User: A tyrosine on a loop stands out among the methionine-rich strands of this site. The target is a DUF22 domain-containing protein from Methanobrevibacter, and the design is a 64-residue minibinder.

Target: MVRILHPFGEVKREMEHSKDGKMDLKMGDIPILSRLIVADENITLNEGTSTSIKIREIYIPEKHIVSIGAYAANKYGHPIAVGGDTHLPLSMDKKVNRAAFTVFLDGKVKKGDLLGFLSLFPVEIVNKNLG

Starting binder: HRRRLMRIRAESSIPVSSPLLRPQILEATRIIVALALGLPADQYRVEIRALDDYTAEVDVYPRD

The two are predicted to dock like this:
Amino acid sequence: MVRILHPFGEVKREMEHSKDGKMDLKMGDIPILSRLIVADENITLNEGTSTSIKIREIYIPEKHIVSIGAYAANKYGHPIAVGGDTHLPLSMDKKVNRAAFTVFLDGKVKKGDLLGFLSLFPVEIVNKNLG
Amino acid sequence: HRRRLMRIRAESSIPVSSPLLRPQILEATRIIVALALGLPADQYRVEIRALDDYTAEVDVYPRD
Repeated sequence: MVRILHPFGEVKREMEHSKDGKMDLKMGDIPILSRLIVADENITLNEGTSTSIKIREIYIPEKHIVSIGAYAANKYGHPIAVGGDTHLPLSMDKKVNRAAFTVFLDGKVKKGDLLGFLSLFPVEIVNKNLG
Repeated sequence: HRRRLMRIRAESSIPVSSPLLRPQILEATRIIVALALGLPADQYRVEIRALDDYTAEVDVYPRD
């Protein structure tokens, strides 16, 4: 269950087709991974701050670049970065469990609240012989 | 306006009727258009049309 707190109104919707916040797209021949950024703690939000929020773990496979979706998904703020305990290179699998969240309005976030989403774009690391 | 810049077939693991899908398609389209055409989002508009329950057609047009 993921609760959606849309900026222009509350939209409660059970994500029956999105298992563990995963949504996959194929755009032409490009397999894009979409992942929901979901709060994994209760926390009070103070307007005008950036707050680190514990999130449900997101697995980022190797050779994917991370884009934080610009679409507003939470009435209290927006995530600006996701991270974990270790900064890892593009060539390695990564796990993230925290979001840096910019707070626009005083409020509260609860476990299961939708904060935003990631798009994970597959890339190839190209080595060129420069003549 | 009939000058289409790009057409992309989108296949989704969730129904195209889901309110979560449109933002995901728009974000993916933004990245693809930036890489393929070098155009920022304020220079085009996007039309998304359901083809079936799990497939959509995404058309990119110049912004009027």

How do they meet?

Expert: Nothing here is measured: every structure and effect on binding is a model's prediction. The binder's first strand and the following loop make backbone hydrogen bonds with target Gly28, Lys26 and Asp24. Its first helix lies across target Met23, Leu25, Met27, Phe117 and Phe121, reaching that tyrosine, Tyr71. Each trial mutates the incumbent, the best binder so far.

User: Is there any binding benefit from Pro19→Val + Pro23→Ala?

Expert: No predicted benefit and no harm, so the starting design stays. In the binder's loop, Pro19 only grazes target Arg13, whereas valine meets target His6, Glu14 and Tyr71. Ala23 keeps proline's contacts with target Tyr71 and Phe117. Binder Leu20 loses target Ile4, so gains and losses may cancel.

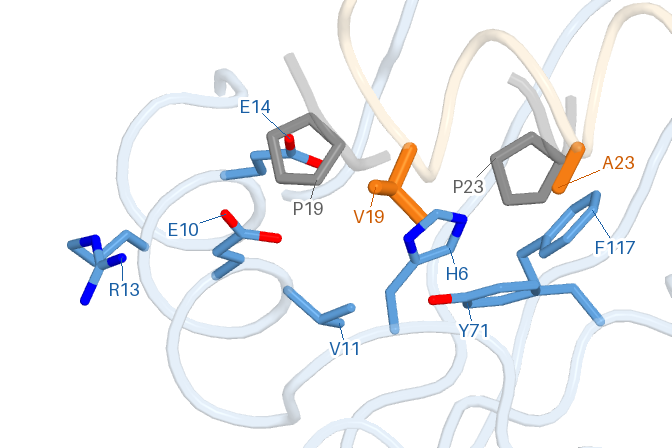
Pro19→Val + Pro23→Ala near target His6, Glu14, Tyr71 and Phe117, with old side chains gray, new ones orange and target residues blue. Here and below, any dashes link polar atoms that lie close in one sampled model; only those that persist from model to model count as bonds in the text.

User: Is it correct to say that Ile31→Asp outperforms the incumbent?

Expert: No, it is predicted to underperform and is dropped. This helix position trades packing against target Phe121 for a hydrogen bond to target Ser67, while binder Pro23 and Gln24 lose target Phe117. A charge probably suits this greasy patch poorly.

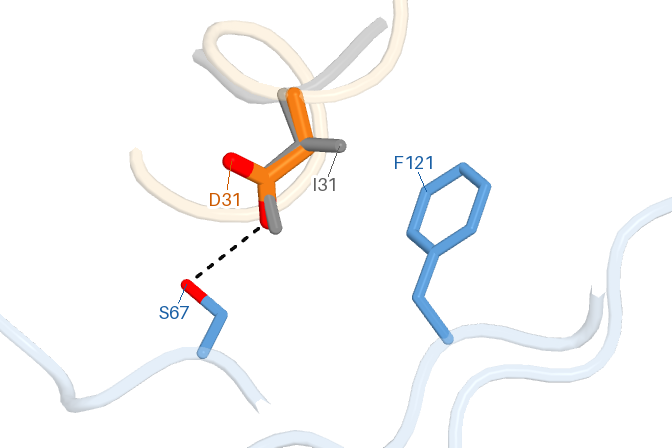
Ile31→Asp with target Ser67 and Phe121.

User: Does Pro23→Trp + Val58→Phe improve complementarity?

Expert: No, predicted binding worsens greatly, and the pair is rejected. Binder Pro23 rests against target Tyr71 and Phe117, and Val58, on the binder's third strand, skims target Met27. With both enlarged, no reliable complex emerges. Crowding is plausible at either position.

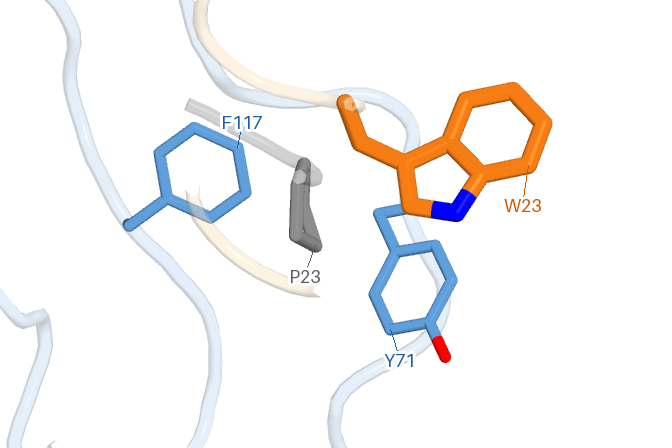
Pro23→Trp with target Tyr71 and Phe117.

User: Will the target be bound less tightly after Gln24→Phe?

Expert: No, more tightly in the prediction, making this the new incumbent. In the binder's helix, glutamine touches target Met23, Ser34 and Phe117 and hydrogen-bonds to the serine. Phenylalanine keeps that packing and adds target Arg35 and Leu36. The broad ring apparently repays losing both that bond and one from binder Arg30 to target Ser67.

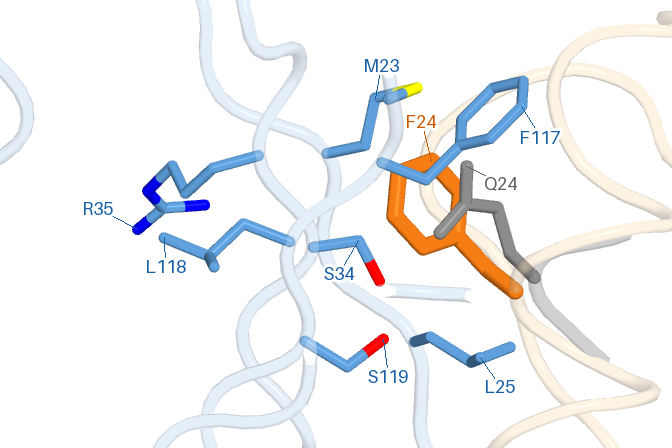
Gln24→Phe among target Met23, Ser34, Arg35 and Phe117.

User: Does Leu21→Met + Glu27→Asp bring any benefit?

Expert: Yes, a predicted benefit, and both carry forward. At the start of the binder's helix, leucine hardly reaches target Leu25, while flexible methionine settles against it and target Met23. Asp27 preserves glutamate's hydrogen bond to target Ser67 and contact with Gly69. Binder Phe24 also gains target Leu118. Closer packing may explain the gain, but neither mutation is isolated.

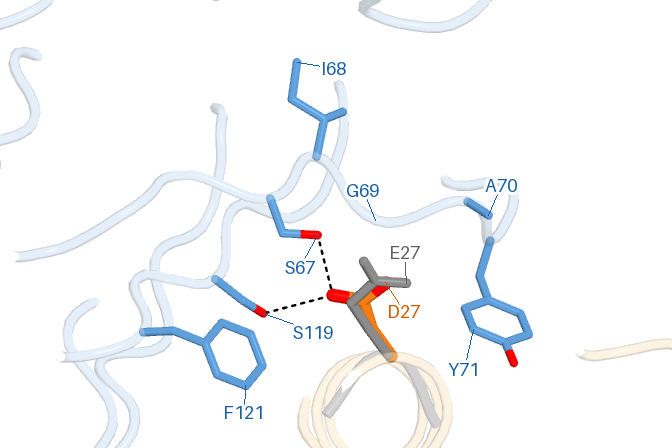
Glu27→Asp near target Ser67, Gly69 and Ala70.

User: Does Glu11→Asp + Ala28→Ser + Ile32→Val outperform the incumbent?

Expert: No, it falls far behind in the prediction and is discarded. Asp11 keeps the strand's backbone bond to target Lys26. In the helix, Ser28 retains target Met27 but loses Phe121, and Val32 only brushes target Met27 and Ile30, which isoleucine covers. Added polarity and reduced bulk probably loosen this hydrophobic patch.

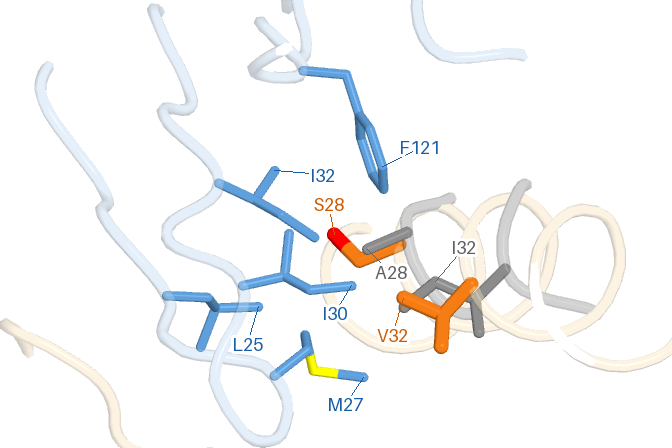
Ala28→Ser + Ile32→Val facing target Met27, Ile30 and Phe121.

User: Does Pro23→Ala alone improve the fit?

Expert: No, modelled binding worsens, so proline stays. Alanine still touches target Tyr71 and Phe117, but neighboring binder Phe24 loses target Leu118. Proline's rigid ring may help position the first turn of the helix.

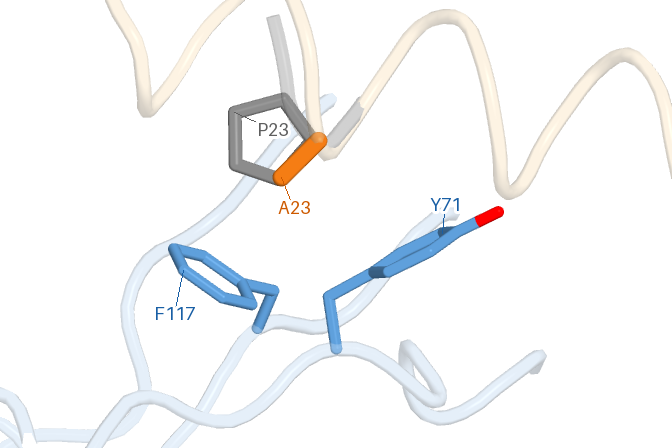
Pro23→Ala beside target Tyr71 and Phe117.

User: Will binding be looser after Ala10→Thr + Glu11→Phe + Phe24→Leu?

Expert: Yes, it is predicted to be much looser, and none is kept. On the binder's strand, Thr10 firms up alanine's faint contact with target Met27, and Phe11 retains the backbone bond to target Lys26 while adding packing there. Leu24, however, lacks the ring's reach to target Arg35, Leu36 and Leu118. That is a likely cost, though the strand mutations may contribute.

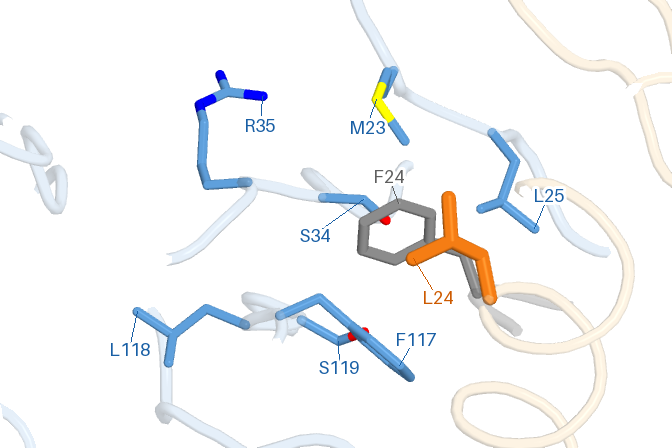
Phe24→Leu among target Met23, Ser34, Arg35, Phe117 and Leu118.

User: Is anything gained from Ile8→His + Pro23→Leu?

Expert: Nothing; the pair is a large predicted liability and is dropped. Histidine touches target Met27 as isoleucine does, but is more polar. Leu23 keeps target Tyr71 and loses Phe117, while binder Phe24 loses target Arg35 and Leu118. The helix may sit differently, through either mutation.

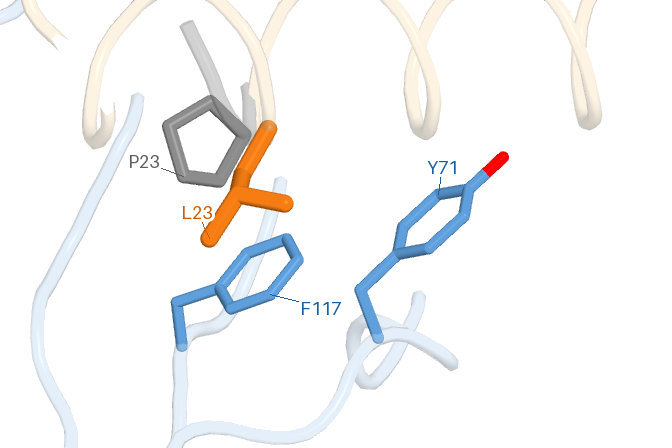
Pro23→Leu with target Tyr71 and Phe117.

User: Would you say Met21→Ala + Leu26→Glu beats the incumbent?

Expert: No, it is computed to underperform, so the incumbent holds. Alanine gives up methionine's packing on target Met23 and Leu25, and binder Phe24 loses target Leu118. Binder position 26 makes no lasting contact as either residue. That points toward the missing methionine without clearing the glutamate.

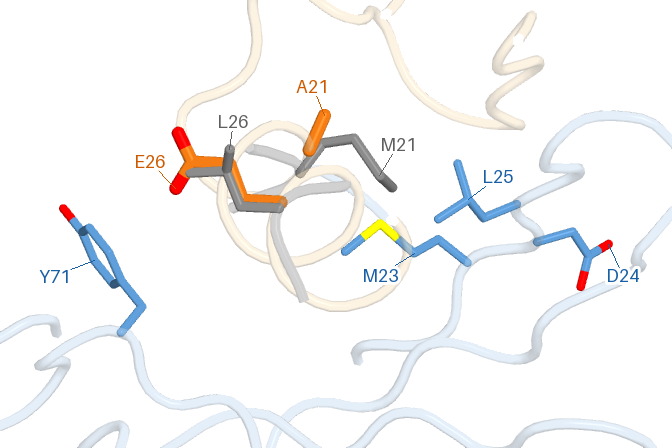
Met21→Ala + Leu26→Glu near target Met23, Leu25 and Tyr71.

User: Does Arg9→Gln + Phe24→Ser improve complementarity?

Expert: No, predicted binding weakens, and both are set aside. Gln9 preserves the strand's backbone bond to target Gly28. Ser24 hydrogen-bonds to target Ser34 but surrenders the ring's extensive packing, probably a poor exchange.

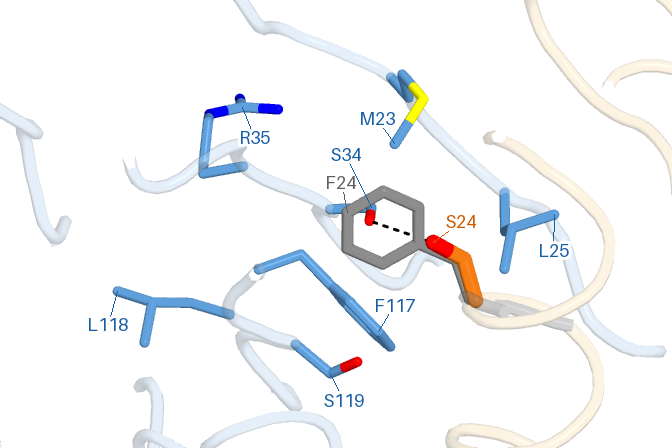
Phe24→Ser among target Met23, Ser34, Phe117 and Leu118.

User: Will the target be held less tightly after Ser13→Asp + Ile14→Glu + Ile32→Leu?

Expert: No, the model has it held more tightly, and this becomes the incumbent. In the binder's loop, Asp13 keeps serine's hydrogen bonds to the backbone of target Asp24 and adds a salt bridge and backbone bond with target Lys19. Glu14 touches target Met23 as isoleucine does, and adds a hydrogen bond to target His17. Leu32 preserves packing on target Met27 and Ile30. The polar links plausibly outweigh repulsion between binder Asp13 and target Asp24, though no mutation can be credited alone.

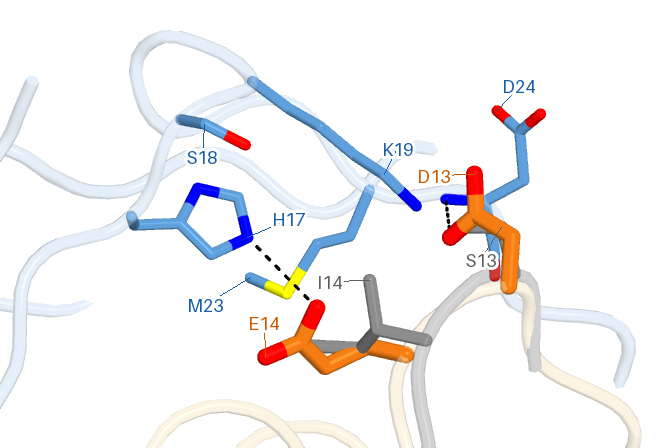
Ser13→Asp + Ile14→Glu near target His17, Lys19, Met23 and Asp24.

User: Any benefit from Pro23→Ala + Thr29→Ser + Leu39→Ile?

Expert: None; the set is a severe predicted liability and is rejected. In the incumbent, Pro23 meets target Tyr71 and Phe117, Thr29 in the helix grazes target Met27, and Leu39 in a loop makes no steady contact. The variant has no dependable placement, leaving no new contacts to interpret.

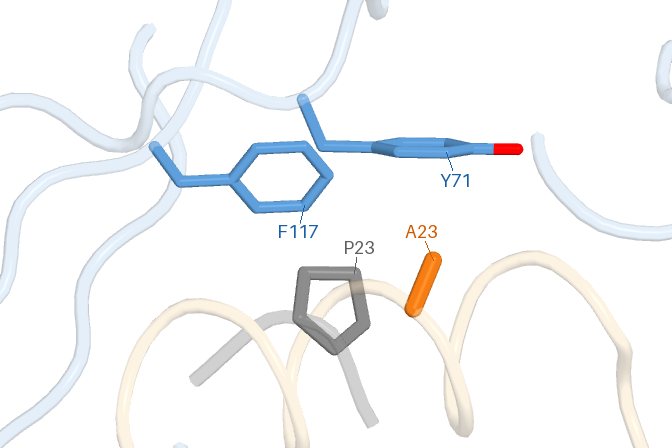
Pro23→Ala alongside target Tyr71 and Phe117.

User: Does Pro23→Ala by itself outperform this incumbent?

Expert: No, it underperforms badly in the prediction and is dropped. Removing the proline beside target Tyr71 and Phe117 is enough to leave the complex uncertain. Its cost seems to depend on the surrounding sequence, since earlier designs tolerate alanine better, and the contacts do not explain why.

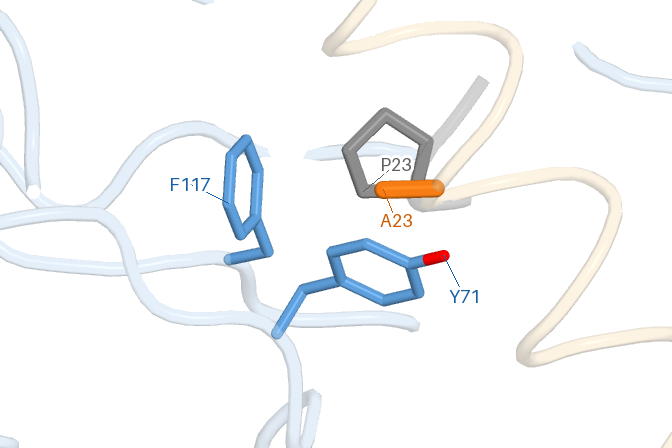
Pro23→Ala laid onto the earlier design's pose, with target Tyr71 and Phe117.

User: Does Pro23→Ala + Thr29→Ser improve the fit?

Expert: No, expected binding worsens sharply, and the incumbent stands. Again no credible arrangement appears. Alanine alone already does this, so trimming binder Thr29 near target Met27 offers no rescue, and its own effect is unknown.

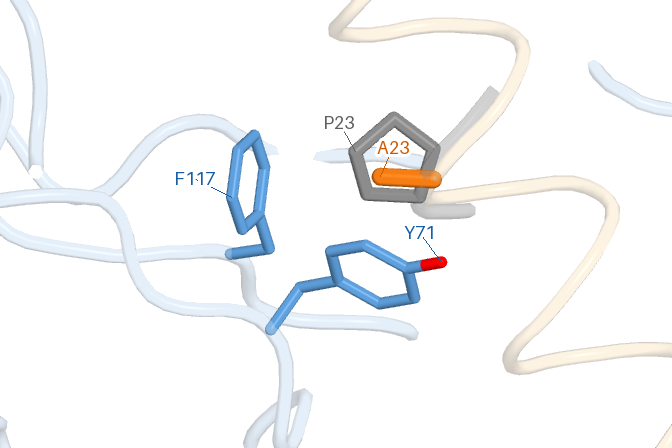
Pro23→Ala beside target Tyr71 and Phe117, with the variant laid onto the earlier design's pose.

User: Will binding be less tight after Ile25→Phe?

Expert: Yes, far less by prediction, so isoleucine stays. From the binder's helix it nestles against target Leu25 and Met27, whereas the phenylalanine variant cannot be placed with confidence. Both are hydrophobic, so the ring's size or shape is the likely problem.

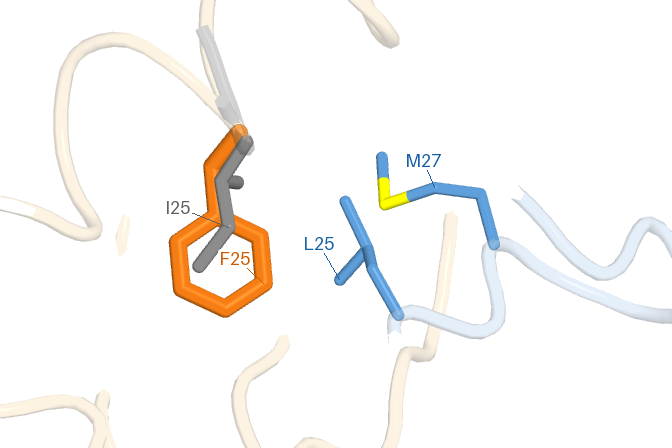
Ile25→Phe laid onto the earlier design's pose, with target Leu25 and Met27.

User: Is there a benefit from Phe24→His?

Expert: None; it is a major predicted liability and is not kept. Binder Phe24 spans target Met23, Ser34, Arg35, Leu36, Phe117 and Leu118, but histidine yields no trustworthy complex. A smaller, polar ring apparently cannot replace that hydrophobic surface.

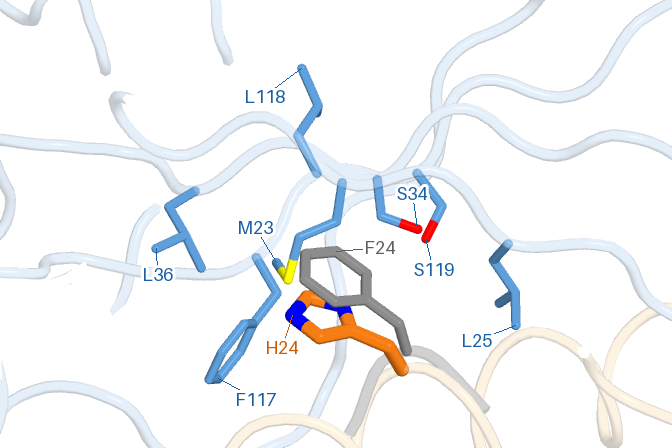
Phe24→His laid onto the earlier design's pose, with target Met23, Ser34, Leu36, Phe117 and Leu118.

User: Which design is best overall, and what does this target want?

Expert: The best carries Ser13→Asp + Ile14→Glu + Leu21→Met + Gln24→Phe + Glu27→Asp + Ile32→Leu. It is predicted to bind far better than the start, with a confidently modelled interface.

Final binder: HRRRLMRIRAESDEPVSSPLMRPFILDATRILVALALGLPADQYRVEIRALDDYTAEVDVYPRD

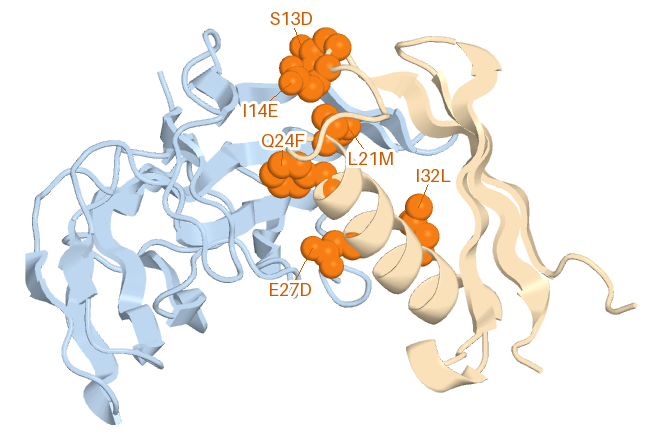
The final complex, with the target pale blue, the binder pale orange and side chains that differ from the start as orange spheres.

The predictions favor backbone pairing from binder positions 9, 11 and 13 to target Gly28, Lys26 and Asp24, beside a largely hydrophobic helix face. That face works best with phenylalanine at 24, proline at 23 against target Tyr71 and Phe117, and isoleucine at 25 and 31.

With less certainty, because these positions change only in groups, they favor binder Met21 over target Met23 and Leu25, Ala28 and Leu32 against target Met27, Asp27 beside target Gly69, and acidic residues at 13 and 14 facing target Lys19 and His17.

They disfavor replacing binder Pro23, putting smaller or polar side chains at 24, enlarging 25 to phenylalanine, or placing an acidic residue at 31 against target Phe121.